Client: My target is a plasmid stabilization protein from Moraxella: MSTHSVYGVIYTQTAQDDLEQIALFYAQTADLTVVELILGRIDSAVMTLEQMPRRCQAVQFDTKGRDIRKLSIPKTPIIAYFEIIQQTVYILKIEHGKADQRHLFEYL

My starting nanobody is: QVQLQESGGGLVQAGGSLRLSCAASGHTSSIQTVGWFRQAPGKEREFVGAILWNFPVASYADSVKDRFTISRDNAKNTVYLEMNNLKPEDTAVYYCAAKDYSGYGSGDEGVYAYWGQGTQVTVSS

Backbone model:
């Protein structure tokens, strides 16, 4: 029998603001059903980080020594960025995947 | 699990306004969407509109768009349906319902797990 570490998963205020902007964006361009689907996919994927969150690739740009990783949200163009501190995964940003990643963290 | 209770129904003259409330209790953190449905006598229950529990995002059936507004006060765990310019064809029992993240289709009553008992709205000519 193996034991597994279980991590807490917390959306930071910035990530919560990102979720609201995503919801508002899709509400303007699609119906509420699509908004529900997108938000559900984000939450389902993010909660998998409760187990083995270090499986996700670290970002390739300079993070000033932080170990920031990314998670692609299945069936969406959305990426969640997170870091792990002790036994907690902190969701730092959630956005569409073609954004310039280096500028996203200059203000964190 | 989740309990819903509507209030605010009544008799109103055509052209008038009425605001319904849907108070939620229990495990409200599981709620994704609150929907409003209505059923007139002898007719199937129909979708009126829905709002996300955690974001100010709502949608409406075409028949009530521009006249009805859904809002929420999460400090009170309450969703409101504000009905303006009421017409006799708006006469119905109005239900609020809640769904979690396991279903899709905010206009599909089949995805809503929790239902209130309904409140009567009667619009006279």
């Amino acid at each position: 029998m193996s034991t597994h570490s279980v991590y807490g998963v917390i959306y930071t205020q910035t990530a919560q603001d990102d979720l609201e902007q995503i919801a508002l964006f899709y509400a303007q361009t699609a119906d509420l059903t699509v908004v529900e689907l997108i938000l559900g996919r984000i939450d389902s994927a993010v909660m998998t980080l409760e187990q083995m969150p270090r499986r996700c690739q670290a970002v390739q740009f300079d993070t000033k020594g932080r170990d920031i990783r990314k998670l692609s949200i299945p069936k969406t163009p959305i990426i969640a960025y997170f870091e792990i501190i002790q036994q907690t995964v902190y969701i730092l940003k959630i956005e569409h995947g073609k954004a310039d990643q280096r500028h996203l963290f200059e203000y964190l | 699990q989740v309990q819903l209770q509507e209030s605010g129904g009544g008799l109103v003259q055509a052209g008038g306004s009425l605001r319904l409330s849907c108070a939620a209790s229990g495990h409200t953190s599981s709620i994704q969407t609150v929907g409003w449905f209505r059923q007139a006598p002898g007719k199937e229950r129909e979708f009126v509109g829905a709002i996300l529990w955690n974001f100010p995002v709502a949608s409406y059936a075409d028949s009530v768009k521009d006249r009805f507004t859904i809002s929420r006060d999460n400090a009170k765990n309450t969703v409101y349906l504000e009905m303006n310019n009421l017409k006799p064809e708006d006469t119905a029992v109005y239900y609020c319902a809640a769904k979690d993240y396991s279903g899709y289709g905010s206009g599909d009553e089949g995805v809503y797990a929790y239902w209130g008992q309904g409140t009567q709205v009667t619009v006279s000519s």

How does it sit on the target?

Consultant: All structures and outcomes here are computed, not measured. Numbering runs sequentially along each chain.

The nanobody lies against a helical surface. In CDR2, Phe55 rests on target Leu19, Glu20, Ala23 and Leu39, with Pro56 on Glu20 and Val57 on Ala23 and Leu24. Binder Leu52 and Ser59 meet target Leu32.

Target Glu36 forms a salt bridge with Lys99 in CDR3 and hydrogen bonds with binder Gln32, Thr33 and Ser106. Nearby, binder Tyr104 covers target Leu37. This design is our initial reference.

Client: What happens with p.Tyr104Phe and p.Gly105Tyr in the binder?

Consultant: Predicted affinity falls, so the reference stays. In CDR3, Tyr104 loses its hydroxyl, while Gly105, which grazes target Thr33 and Glu36, gains a ring. Crowding is possible, but the mutant has no reliable pose to show it.

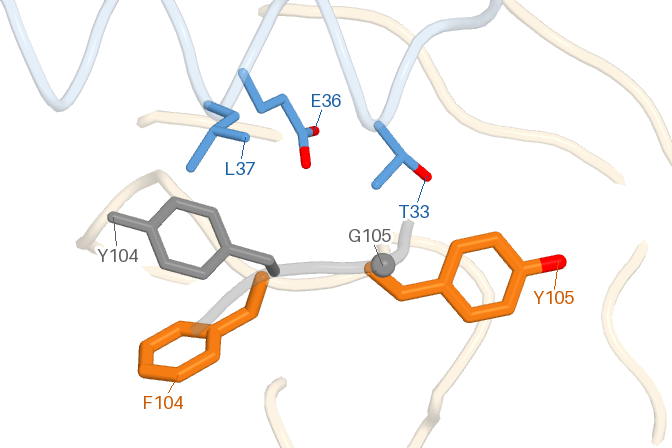
Replacements p.Tyr104Phe and p.Gly105Tyr near target Thr33, Glu36 and Leu37, with old side chains gray, new ones orange and target residues blue. Throughout, dashed lines are the polar contacts of just the one model drawn; the text goes by what most predictions agree on, which may be fewer bonds.

Client: And p.Lys99Asn with p.Ser106Gln?

Consultant: They are predicted to destabilize the complex greatly. Neutral asparagine cannot reproduce the salt bridge to target Glu36, and glutamine adds bulk where serine meets target Leu32. Either could matter, and the new contacts are uncertain.

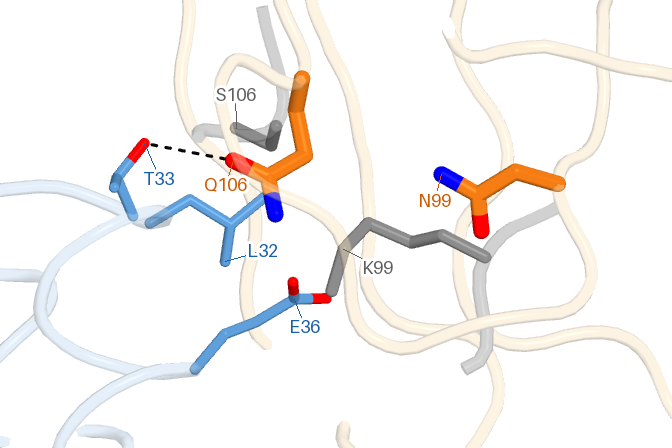
Replacements p.Lys99Asn and p.Ser106Gln with target Leu32, Thr33 and Glu36.

Client: What about p.Ala58Ser and p.Gly103Lys?

Consultant: This pair is predicted to be helpful, and the mutant becomes the reference. Neither position, in CDR2 and CDR3 respectively, touches the target consistently before or after. Binder Tyr104 gains contact with target Glu36, but the contacts offer no direct explanation.

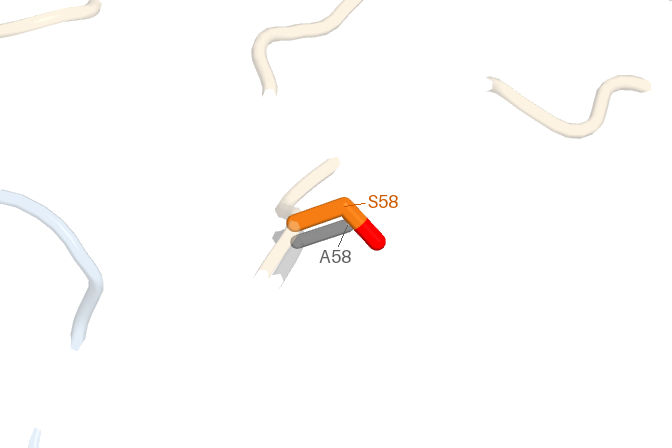
Replacement p.Ala58Ser, with no target residue close enough to show.

Client: How do p.Leu52Lys and p.Val57Pro fare?

Consultant: Predicted affinity falls sharply, and neither is kept. In the reference, both CDR2 residues touch target Leu32, and Val57 also reaches target Ala23 and Ala27. A charge and a backbone constraint may suit this nonpolar patch poorly, though the mutant cannot be placed with confidence.

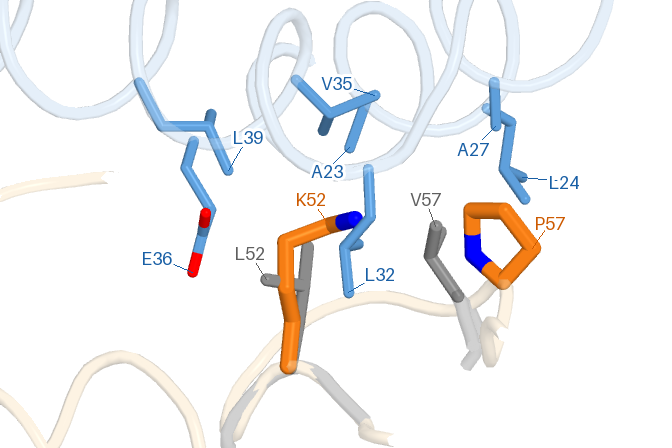
Replacements p.Leu52Lys and p.Val57Pro laid onto the reference pose, near target Ala23, Ala27 and Leu32.

Client: What do p.Gln32Leu and p.Gly107Asp do?

Consultant: They are predicted to stabilize the complex, and both join the reference. In CDR1, glutamine hydrogen-bonds to the backbone of target Glu36. Leucine gives up that bond but lies against both Glu36 and Leu39, plausibly extending the hydrophobic contact. In CDR3, Asp107 brushes target Thr33, where glycine has no lasting contact. Packing against target Glu36 also shifts from binder Thr33 to Lys99. Neither replacement can be credited alone.

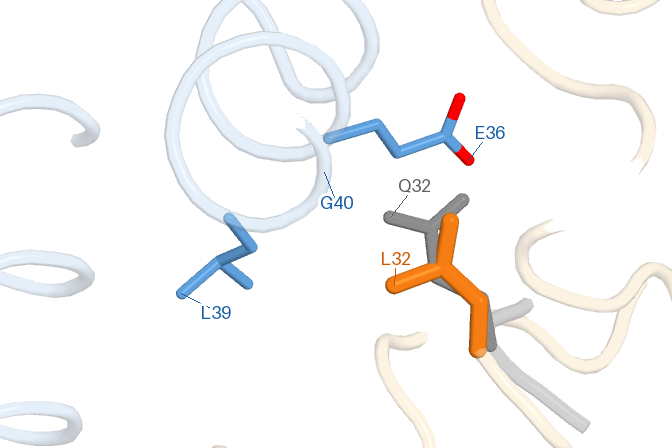
Replacement p.Gln32Leu beside target Glu36, Leu39 and Gly40.

Client: And p.Phe55Val with p.Tyr101Lys?

Consultant: The pair is predicted to be harmful and is dropped. Valine keeps target Glu20 and Ala23 but loses Leu19 and Leu39. In CDR3, Tyr101 lies on target Gly40 and Asp43, whereas lysine only skims Asp43 despite its complementary charge. Lost ring packing is a likely cost.

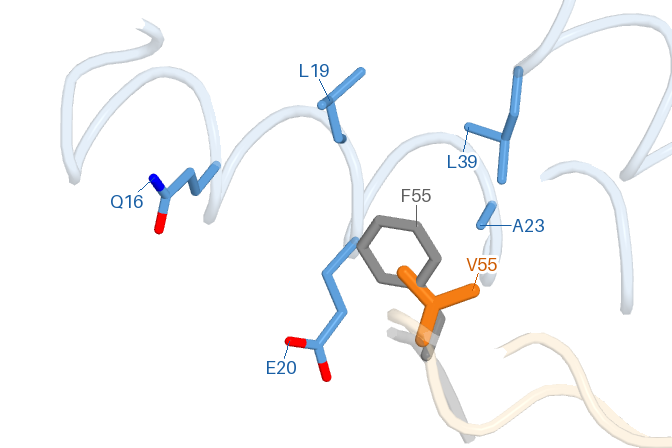
Replacement p.Phe55Val among target Leu19, Glu20, Ala23 and Leu39.

Client: What about p.Val57Trp and p.Tyr101Asn?

Consultant: They are predicted to be very damaging. Tryptophan may be too large for valine's place against target Ala23 and Ala27, and asparagine may cover target Gly40 and Asp43 less well than tyrosine. Without a dependable pose, both ideas are tentative.

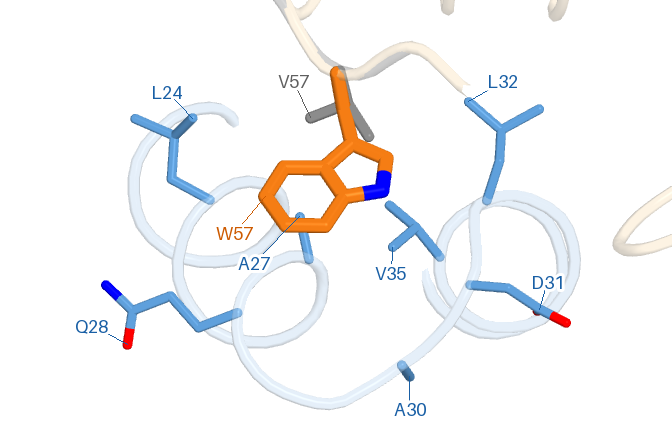
Replacement p.Val57Trp laid onto the reference pose, near target Leu24, Ala27 and Leu32.

Client: How about p.Ser106Ala and p.Val111Ser?

Consultant: Predicted affinity rises, making this mutant the reference. In the outgoing reference, Ser106 only grazes target Thr33 and Glu36. Alanine hydrogen-bonds to both through its backbone and nestles against target Leu32, suggesting that a small nonpolar side chain lets CDR3 settle closer. Binder Tyr101 gains target Leu39, while Tyr104 leaves target Gly40. Position 111 has no steady contact either way, but could contribute indirectly.

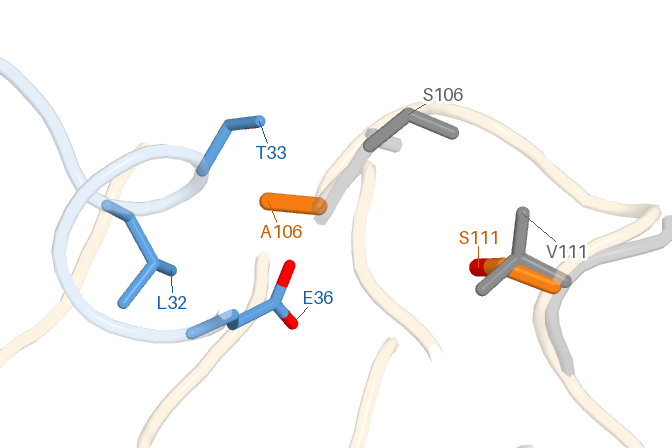
Replacements p.Ser106Ala and p.Val111Ser, with the old binder laid onto the new pose and target Leu32, Thr33 and Glu36 shown.

Client: What follows from p.Pro56Ser and p.Ser58Trp?

Consultant: They are predicted to be harmless but bring no clear gain, so the reference stands. Proline's packing on target Glu20 gives way to a backbone hydrogen bond. Tryptophan, like serine, hardly reaches target Leu32, although binder Val57 now meets it. These CDR2 positions seem to allow some variety.

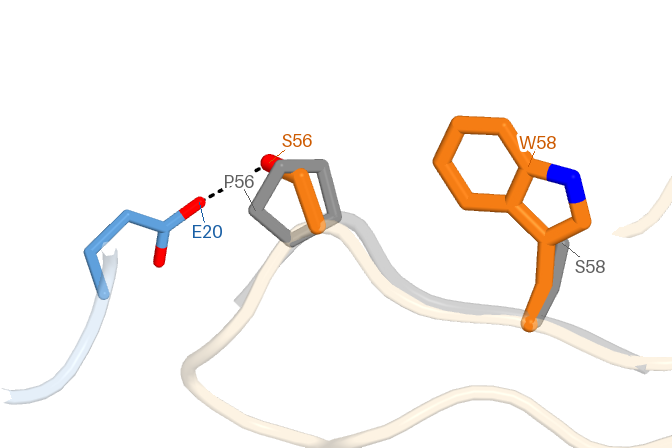
Replacements p.Pro56Ser and p.Ser58Trp with target Glu20.

Client: And p.Leu32Arg with p.Tyr101Leu?

Consultant: Predicted affinity falls steeply. Arginine loses the CDR1 leucine's hold on target Glu36 and Leu39. Binder Leu101 merely brushes target Gly40, where tyrosine spans Leu39, Gly40 and Asp43. Both replacements withdraw from target Leu39, which probably prefers a nonpolar cover.

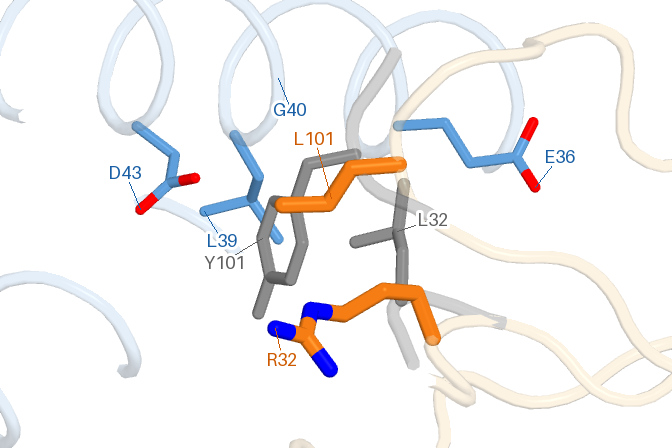
Replacements p.Leu32Arg and p.Tyr101Leu near target Glu36, Leu39, Gly40 and Asp43.

Client: What about p.Lys99Ile and p.Tyr104Pro?

Consultant: Together they are predicted to destabilize the complex severely. Isoleucine forfeits the salt bridge and scarcely meets target Glu36. Proline keeps target Glu36 but loses Leu37. The backbone bond from binder Ala106 to target Thr33 also disappears, so the disturbance may spread along CDR3.

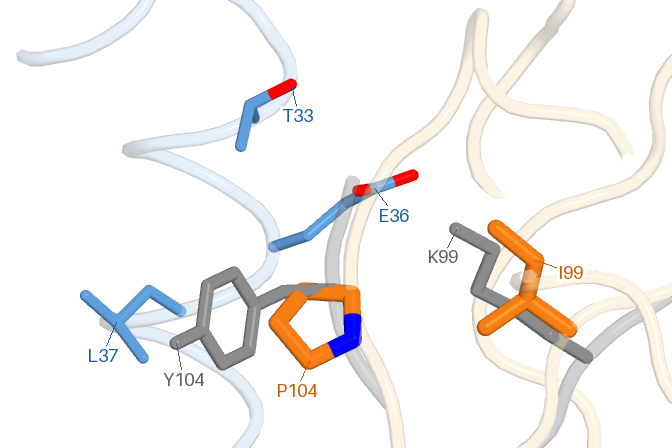
Replacements p.Lys99Ile and p.Tyr104Pro with target Thr33, Glu36 and Leu37.

Client: How do p.Pro56Met and p.Ala106Lys compare with the reference?

Consultant: They are predicted to be highly harmful. Methionine loses target Glu20. Lysine loses alanine's contact with target Leu32 and its backbone bonds to target Thr33 and Glu36. Binder Leu32 and Tyr101 also leave target Leu39, while Tyr104 gains target Gly40 and Arg41, as though the nanobody shifts to accommodate the longer side chains.

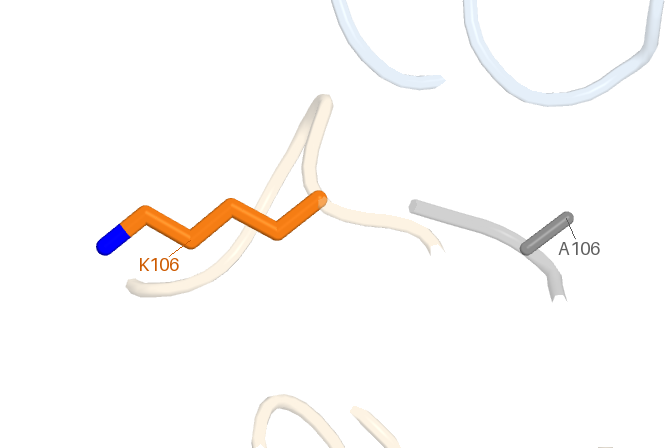
Replacement p.Ala106Lys, with the old binder laid onto the new pose and no target residue near enough to show.

Client: And p.Lys99Leu with p.Tyr104Ser?

Consultant: Predicted affinity falls. Leucine still rests on target Glu36 but cannot pair with its charge, while serine retains tyrosine's partners, target Glu36 and Leu37. Binder Tyr101 loses target Gly40, and Ala106 loses its bond to target Thr33. Packing alone seems a poor substitute for the salt bridge, though the missing ring may also count.

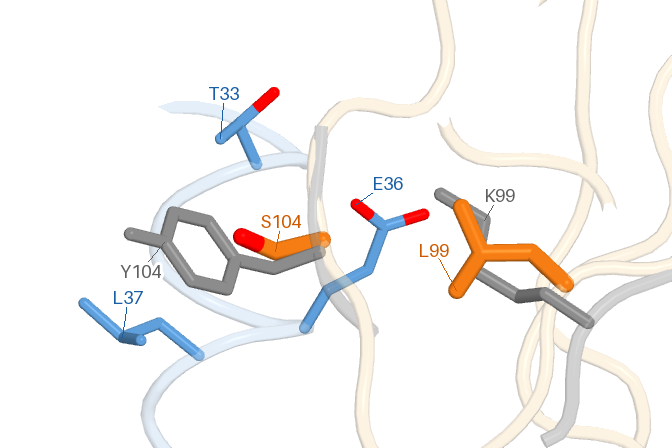
Replacements p.Lys99Leu and p.Tyr104Ser beside target Thr33, Glu36 and Leu37.

Client: What do p.Phe55Gly and p.Tyr101Phe do?

Consultant: They are predicted to be damaging. Of Phe55's contacts, glycine retains only a faint touch on target Glu20. Phe101 keeps target Leu39 and Asp43 but loses Gly40. Binder Leu52, Pro56 and Val57 pick up contacts with target leucines, apparently without making up the difference.

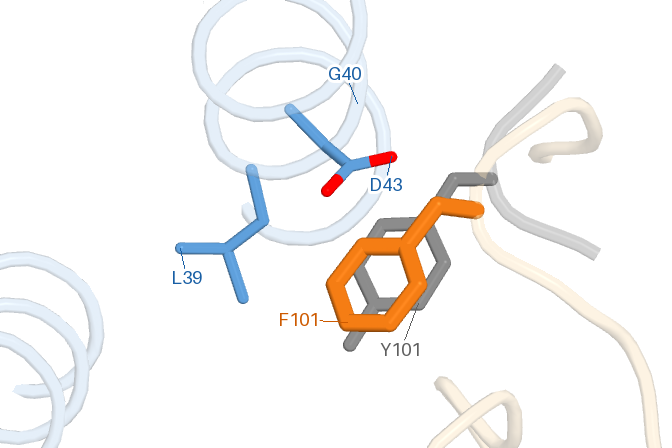
Replacement p.Tyr101Phe against target Leu39, Gly40 and Asp43.

Client: What about p.Leu32Arg with p.Tyr104Val?

Consultant: This combination is predicted to destabilize the complex. Valine keeps target Glu36 and Leu37 and adds target Thr33, but arginine again finds no steady partner. Binder Lys99 stops packing against target Glu36, and Tyr101 leaves target Asp43. That casts suspicion on arginine without isolating it.

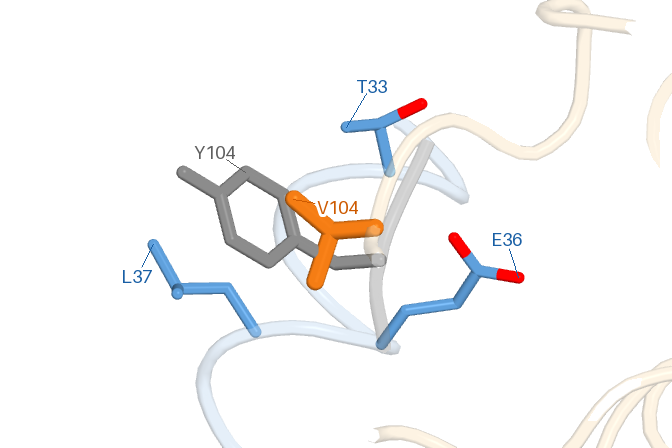
Replacement p.Tyr104Val near target Thr33, Glu36 and Leu37.

Client: And p.Val57Ala with p.Ala106Gln?

Consultant: Predicted affinity falls a long way. Valine sits on target Ala23 and Ala27, whereas alanine only skims target Ala27 and Leu32. Glutamine loses the backbone bonds and packing of binder Ala106, just grazing target Glu36. One side chain may be too small and the other too large.

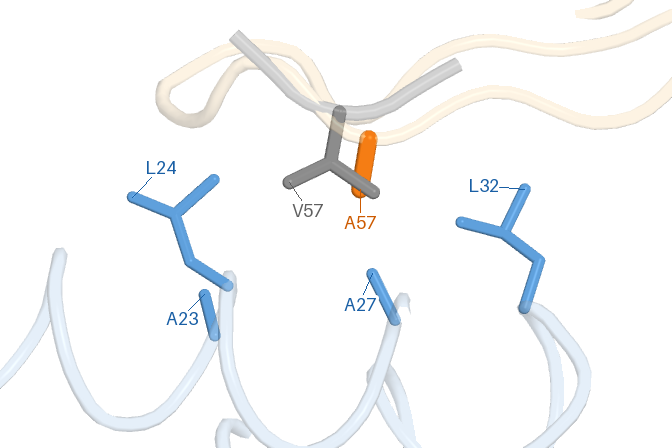
Replacement p.Val57Ala with target Ala23, Leu24, Ala27 and Leu32.

Client: Which design is best overall?

Consultant: The current reference, carrying p.Gln32Leu, p.Ala58Ser, p.Gly103Lys, p.Ser106Ala, p.Gly107Asp and p.Val111Ser. Its predicted affinity is far above the starting design's, and its interface is confidently modelled.

Its sequence is: QVQLQESGGGLVQAGGSLRLSCAASGHTSSILTVGWFRQAPGKEREFVGAILWNFPVSSYADSVKDRFTISRDNAKNTVYLEMNNLKPEDTAVYYCAAKDYSKYGADDEGSYAYWGQGTQVTVSS

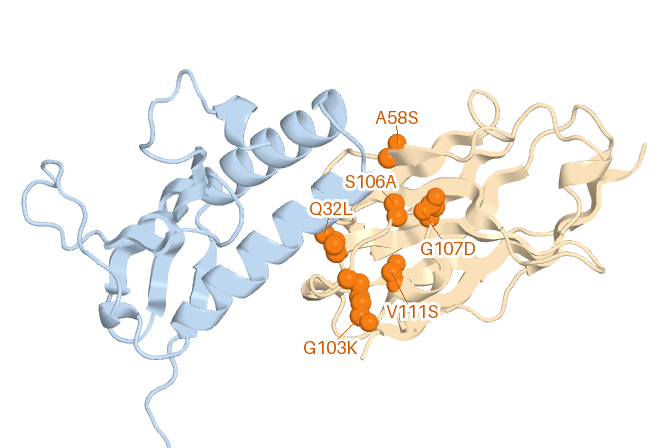
The final complex, with the target pale blue, the binder pale orange and side chains that differ from the start as orange spheres.

Client: So what does this target want from a binder?

Consultant: Because replacements come in pairs, individual preferences are inferred. The predictions favor surrounding target Glu36 with a positive charge from binder Lys99 and hydrogen bonds from binder Thr33 and the backbone of Gly105 and Ala106.

Around that polar center, they favor well-fitted packing. Binder Leu32 and the rings of Phe55 and Tyr101 converge on target Leu39, and Tyr104 covers target Leu37. Medium-sized Val57 suits target Ala23 and Ala27, while binder Leu52, Ser59 and small Ala106 meet target Leu32. Binder positions 56 and 58 have some freedom.

The predictions disfavor removing the binder's charge at 99, adding charge at 32 or 52, stripping the rings from 55 or 101, exchanging Val57 or Tyr104 for the alternatives discussed, and putting bulky side chains at 105 or 106.